A helical minibinder against a methyltransferase small domain-containing protein

The surface this binder covered had two parts. Near the start of the target chain, loops, a helix and a strand offered a mix of charged and aromatic side chains. Near its end, a hydrophobic loop lay among charged neighbors. The target was a methyltransferase small domain-containing protein, possibly represented by just one domain, and the binder was a 69-residue pair of helices joined by a loop. Nothing here was measured: every structure and outcome was computed.

Target sequence: MIKSDVIESISLMKPQGNRLELPSDIKFENYAQVKNALIKAGGKYKRCGFEFTSDAAEMQQRLTSGEVVNDAKKYQYFPTPTPLAKRMVEMANIRASDYCLEPSAGQGSIAAIIRKKSEKLTCIELSHENVKVLKSLGIESLHDDFLKFNCDQRFDKIVANPPFAKNQDIDHVRHMYSLLNDGGRIVTVMSKSWVFGNQKKQVNFRQWLNSTGAKIEELGSGEFKESGTNVSSMLVTIDKTA

Starting binder: MSKKHIKQLKQIIESYKEDLKKAEGILKGMLPLAPGQGSEKWLKREYKKYVENLKESIRSFEEDLKELQ

In silico complex, binder last:
Amino acid sequence: MIKSDVIESISLMKPQGNRLELPSDIKFENYAQVKNALIKAGGKYKRCGFEFTSDAAEMQQRLTSGEVVNDAKKYQYFPTPTPLAKRMVEMANIRASDYCLEPSAGQGSIAAIIRKKSEKLTCIELSHENVKVLKSLGIESLHDDFLKFNCDQRFDKIVANPPFAKNQDIDHVRHMYSLLNDGGRIVTVMSKSWVFGNQKKQVNFRQWLNSTGAKIEELGSGEFKESGTNVSSMLVTIDKTA
Amino acid sequence: MSKKHIKQLKQIIESYKEDLKKAEGILKGMLPLAPGQGSEKWLKREYKKYVENLKESIRSFEEDLKELQ
């Protein structure tokens, strides 16, 4: 079986006829493992790509089957399983008087739990379809892009599972912090992309996050193995001190 | 193979080596994290894996380049 990080990399490659090419704008730190998997599948290395005896798009689909169907898990935040959502809300230590924000509410798994602890909840959701789901659950939300959202209200507790694609989790966390009251807390899921990346945004985020004293816990090990994701994510807790 | 491909591989290798140098520097300079020390150990372990993956990938590209020369 091909490891999920290798499957993810293969899914980003570009098929052209019998040839599967490396993307020009994305580096795979796991290239050696990608090459191994493609050669084992019958590919022959040629000119920064791999040639097969048959259609490369079909080969790509075969090698990534299941993972390609579930691409949302790779490049978007994924629905928050109820046990994780419950743990996140408990870690936030929400009191009835707290102003709470869920900036990427999705289909409401976190919001439904927050609402049991505080009625002062603001939910933001970009997807029209998810806003419909939230409404059907009796959860009011702002149909808005959180990264462009601004208001005079500041929040005591922010609990989030933001989208991961294009380093959006970094942008979401920085924006959440700007909206957080002194003494407030963020509990959020994040990708691992900022840990390994060398873009200025990723490097600056690592330095900034460390300066906040954030607590970091890997998801997908120990208590959270049930998620079943092949792409590890992290639980990050940030306290804003006065 | 073509001179264009050899040039492309050399550029890829240099780009990966830059990434490795930065990653090794970050790993050496990692500061103690706030309470929750398990997260620091985890972060260092994952970063070491990332560095090793970069080294393996650089070797793989270098082997490809060697076969063309």

Each variant was built on the parent, meaning the best design up to that point, and compared with it.

The first variant, H5D/N53D, had lower predicted affinity. In the parent, H5 on the binder's first helix rested against target R47 and C48, while N53 on the second helix lay against target E29. Both swaps added negative charge, but the variant could not be placed reliably on the target, so its new contacts were unknown.

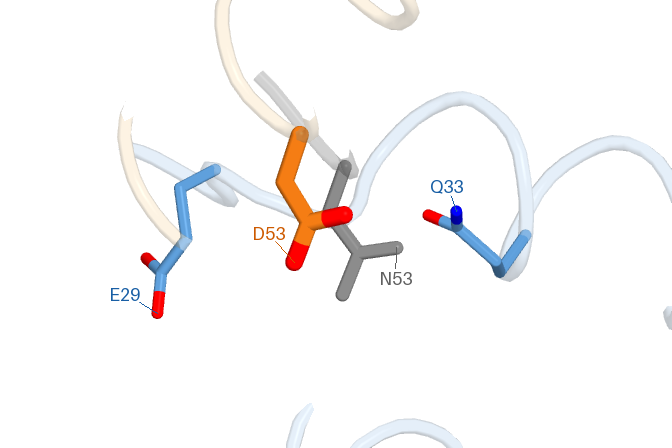
Binder swap N53D beside target E29 and Q33, with the old side chain in gray, the new one in orange and target residues in blue. These views use one predicted model apiece and draw its polar contacts as dashes; a bond that most other predictions lack is treated as absent in the text.

Q8R/S60A raised predicted affinity. On the first helix, Q8 had only grazed target C48, whereas the longer arginine settled against it. On the second, A60 kept the serine's contacts with target Y31 and A32, suggesting that the hydroxyl was dispensable. Alanine also favors helices. Elsewhere, binder D19 gained packing against target K27, and binder Y47 gained a hydrogen bond to the backbone of target V195. Either swap could have contributed, and both entered the new parent.

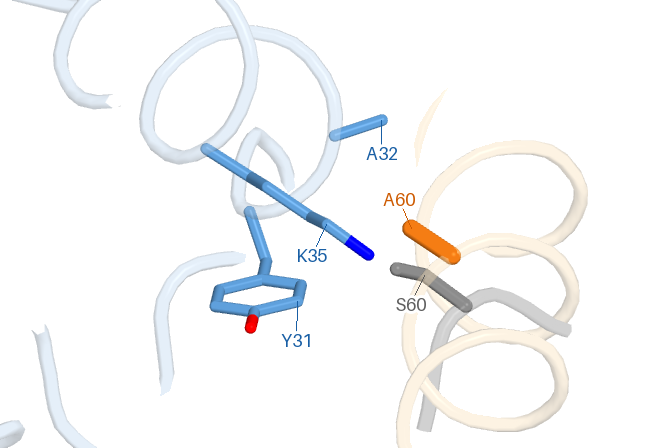
Binder swap S60A with target Y31, A32 and K35.

H5D/N53D was then tried on this parent, and predicted affinity again fell. Binder H5 had been touching target R47, and binder N53 still lay against target E29. With no dependable model of the variant's complex, the two swaps remained impossible to tell apart.

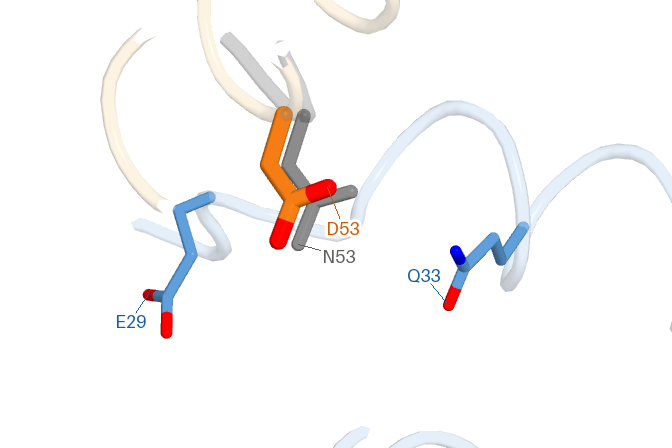
Binder swap N53D near target E29 and Q33.

With E14K/K66E, predicted affinity was about the same. These charge reversals, one on each helix, made no lasting contact with the target before or after, which probably explained the tolerance. Binder L9 picked up target C48 while binder L43 lost target V195, and the parent was kept.

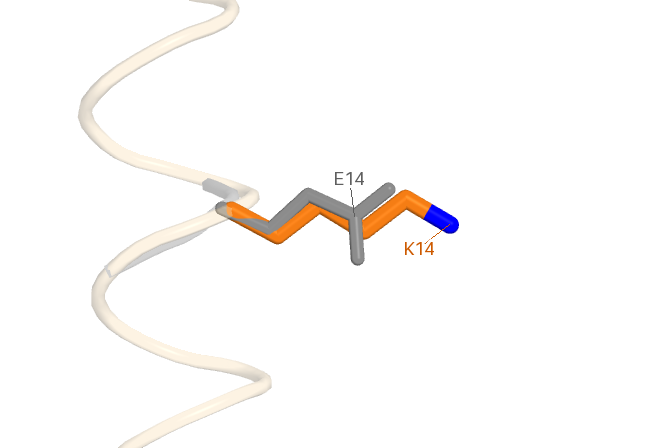
Binder swap E14K, with the old binder laid onto the new pose and no target residue close enough to draw.

L33Q/L68W also left predicted affinity essentially unchanged. L33, at the end of the first helix, had brushed target N210, and glutamine found no steady partner. Near the binder's C terminus, L68 had leaned on target Y45, while tryptophan leaned on target R47 instead. The larger ring seemed merely to trade one contact for another, and neither swap was retained.

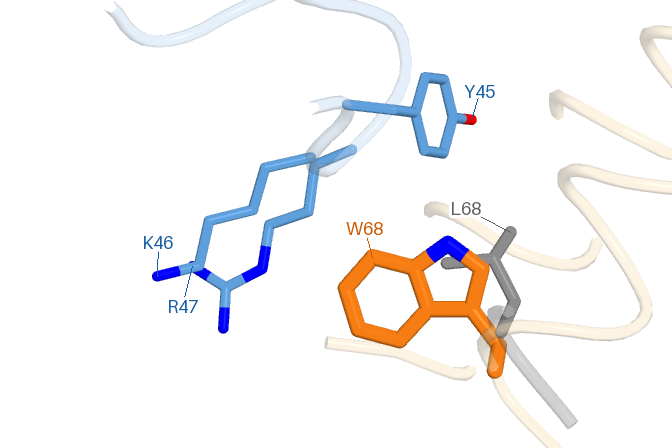
Binder swap L68W with target Y45, K46 and R47.

Predicted affinity was much lower for Y16W/E63W. Y16, midway along the first helix, had nestled against target K27 and F28 and formed a hydrogen bond with the F28 backbone. Tryptophan is aromatic too, but it is bulkier and lacks tyrosine's hydroxyl, so it may not have reproduced that fit. E63 on the second helix had only skimmed target K35. The variant's binding position was uncertain.

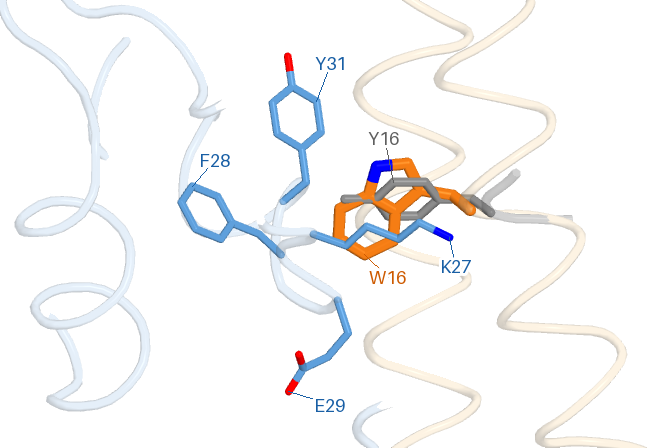
Binder swap Y16W near target K27, F28, E29 and Y31, with the variant laid onto the earlier design's pose.

D19F/A60L brought a large drop in predicted affinity. Binder D19 had formed a salt bridge with target K27 and a hydrogen bond with target N198, and a phenylalanine side chain can do neither. Leucine also added bulk where binder A60 sat against target Y31 and A32. Lost polar pairing and crowding were both plausible causes, though no trustworthy complex emerged to confirm either.

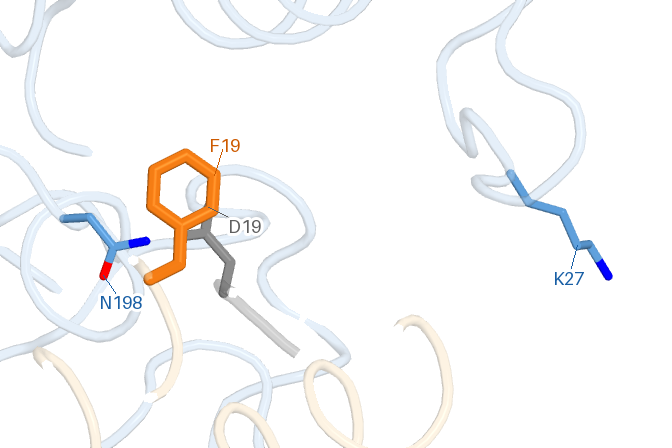
Binder swap D19F with target K27 and N198.

For Y16E/K22I, predicted affinity was far below the parent's. Glutamate might seem a natural partner for target K27, but it removed the binder ring that had covered K27 and F28. Further along the first helix, K22 had been in only marginal contact with target N198. Losing the tyrosine looked the likelier cause, although the variant had no well-defined pose.

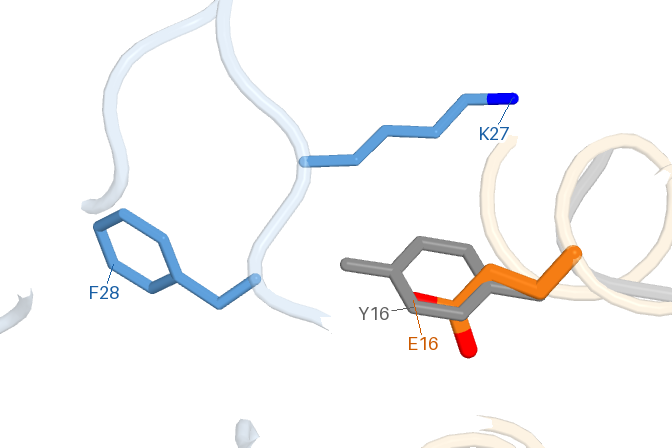
Binder swap Y16E near target K27 and F28, with the variant laid onto the earlier design's pose.

Y16I/E46Y lowered predicted affinity sharply. Isoleucine kept binder position 16 hydrophobic but offered neither a flat ring nor a hydroxyl. On the second helix, E46 had formed a salt bridge with target K192 while sitting close to the like charge of target E218. Tyrosine would remove the attraction along with any repulsion. The variant's placement was too doubtful to show which changes mattered.

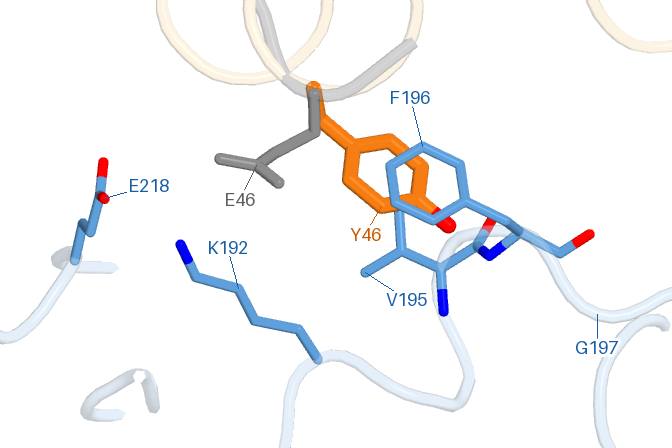
Binder swap E46Y among target K192, V195, F196, G197 and E218, with the variant laid onto the earlier design's pose.

The variant Y16W/D19T had much lower predicted affinity. Its swaps lay about a helical turn apart and replaced two binder residues that both held target K27. Threonine can form hydrogen bonds, but cannot replace aspartate's salt bridge. Disturbing both sides of this grip could explain the result, though again no reliable pose was found.

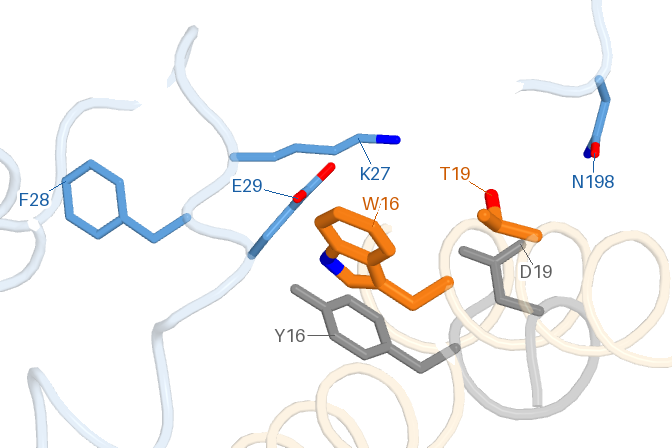
Binder swaps Y16W and D19T with target K27, F28, E29 and N198.

Predicted affinity went down with E46D/Y50R. The shorter aspartate lost binder E46's salt bridge to target K192 and found no replacement. Y50, also on the second helix, had lain against target E29 and F196 and hydrogen-bonded to the F196 backbone. Arginine formed a salt bridge with E29 but gave up F196. The binder shifted, loosening its D19 from target K27 and N198 and its S39 from target I216. The new charge pair apparently did not repay those losses.

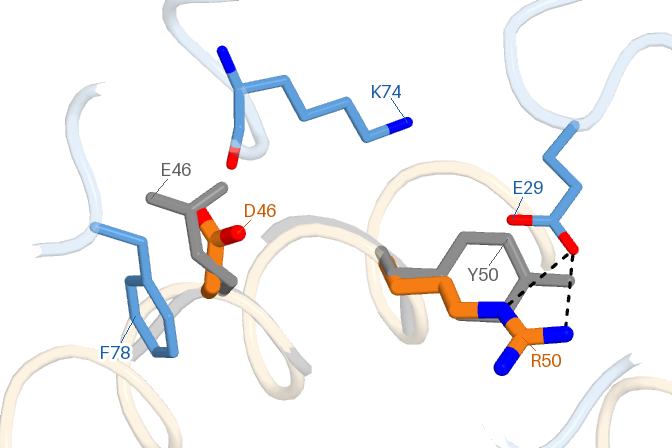
Binder swaps Y50R and E46D with target E29, K74 and F78, the old binder laid onto the new pose.

K22F/F61Y gave lower predicted affinity. Binder K22 had been at the fringe of target N198, and F61 on the second helix had rested on target Y31. One swap exchanged a flexible, charged side chain for a rigid ring, and the other added a hydroxyl to an aromatic contact. The variant lacked a credible pose, and the old contacts did not explain the decline.

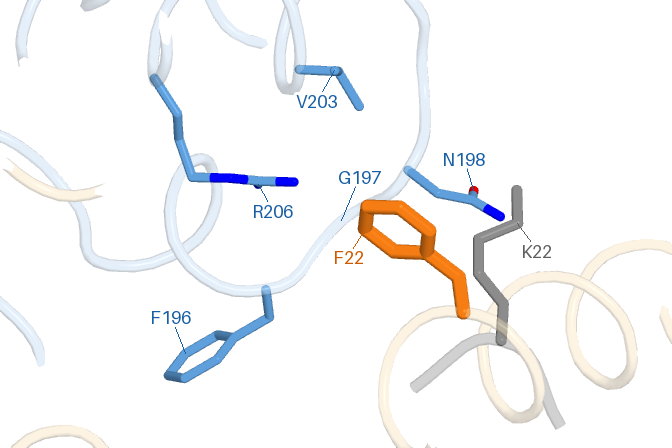
Binder swap K22F near target F196, G197, N198, V203 and R206.

With Y16Q/L43F, predicted affinity was lower. Glutamine could offer hydrogen bonds, but not tyrosine's ring against target K27 and F28. On the second helix, phenylalanine enlarged the side chain that had touched target V195. The pose was unresolved and neither swap was isolated, but every replacement of binder Y16 had accompanied a loss, suggesting that ring and hydroxyl worked together.

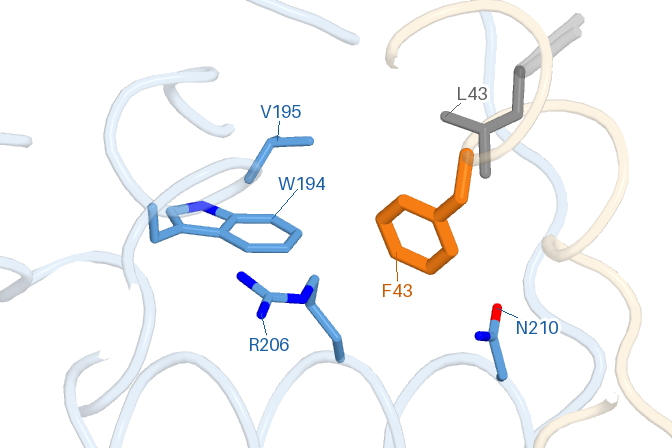
Binder swap L43F with target W194, V195, R206 and N210.

A34L/N53H reduced predicted affinity as well. A34, in the binder's loop, had no persistent target contact, while histidine put a ring where binder N53 met target E29. No firm binding position emerged. Since histidine is not acidic, charge repulsion could not be a general explanation at position 53. The site may instead have suited a small, neutral amide.

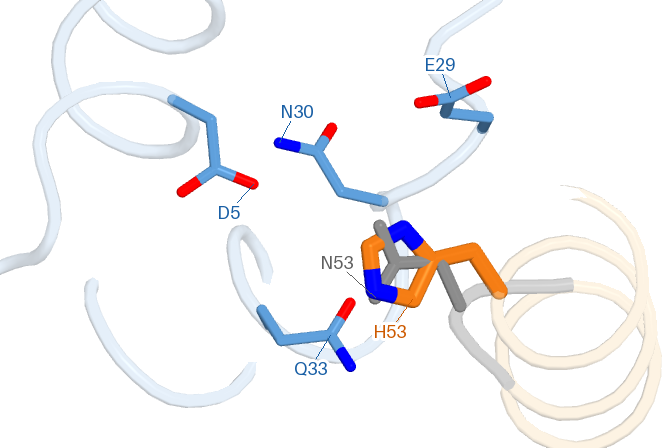
Binder swap N53H with target D5, E29, N30 and Q33.

H5D/E24D had much higher predicted affinity. Binder H5 had simply touched target R47, whereas aspartate kept that contact and added a salt bridge. Position 24, also on the first helix, had no steady target partner with either acid. Binder L9 gained target C48, and binder I26 gained target F196 and R206. Meanwhile, binder S39 lost target I216, and binder W42 and L43 lost target V195. The salt bridge was the most direct explanation, although E24D may have helped the repacking. This result also cast suspicion on N53D in the earlier pairings with H5D. The variant became the parent.

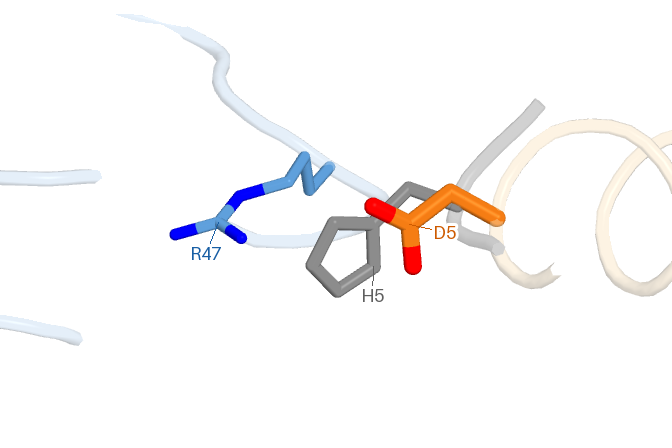
Binder swap H5D with target R47.

K48E/N53D cut predicted affinity heavily. K48 on the binder's second helix had no regular target contact, but binder N53 now hydrogen-bonded to target Q33 as well as lying against E29. Aspartate's side chain cannot donate a hydrogen bond as asparagine's can. The variant's pose was uncertain and K48E could have contributed, but the loss again fitted a preference for the neutral amide.

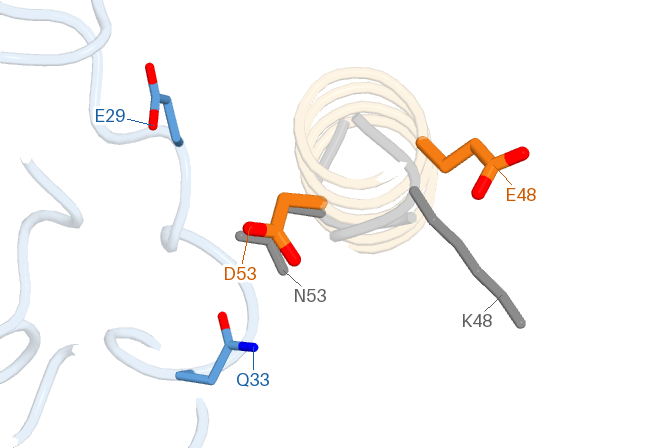
Binder swaps N53D and K48E, with target E29 and Q33.

The best design overall therefore carried H5D/Q8R/E24D/S60A. Its predicted affinity was much higher than the starting binder's, and its interface was modelled with confidence.

Final binder: MSKKDIKRLKQIIESYKEDLKKADGILKGMLPLAPGQGSEKWLKREYKKYVENLKESIRAFEEDLKELQ

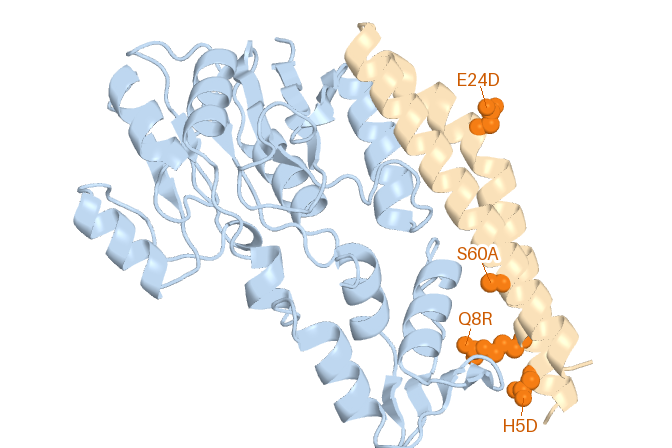
The final complex, with the target in pale blue, the binder in pale orange and side chains that differ from the start as orange spheres.

On the binder's first helix, the predictions favored an acid at position 5 facing target R47, with R8 and L9 against target C48. They favored tyrosine at 16 and aspartate at 19 around target K27. In the final model, binder I26, L27, M30 and L33 also covered the target patch that included V195, F196 and I216.

On the second helix, the predictions favored a full-length glutamate at 46 for target K192, tyrosine at 50 for target E29 and F196, asparagine at 53 and a small residue at 60. Binder W42, S57, F61 and D64 were never swapped, but the model placed W42 against target K192 and M234, the other three around target Y31, and D64 in a salt bridge with target K35. With the caveat that all swaps came in pairs, the predictions argued against replacing binder Y16 or N53, removing the charge at 19, shortening the acid at 46, adding bulk at 60, or trading the aromatic contact at 50 for a salt bridge.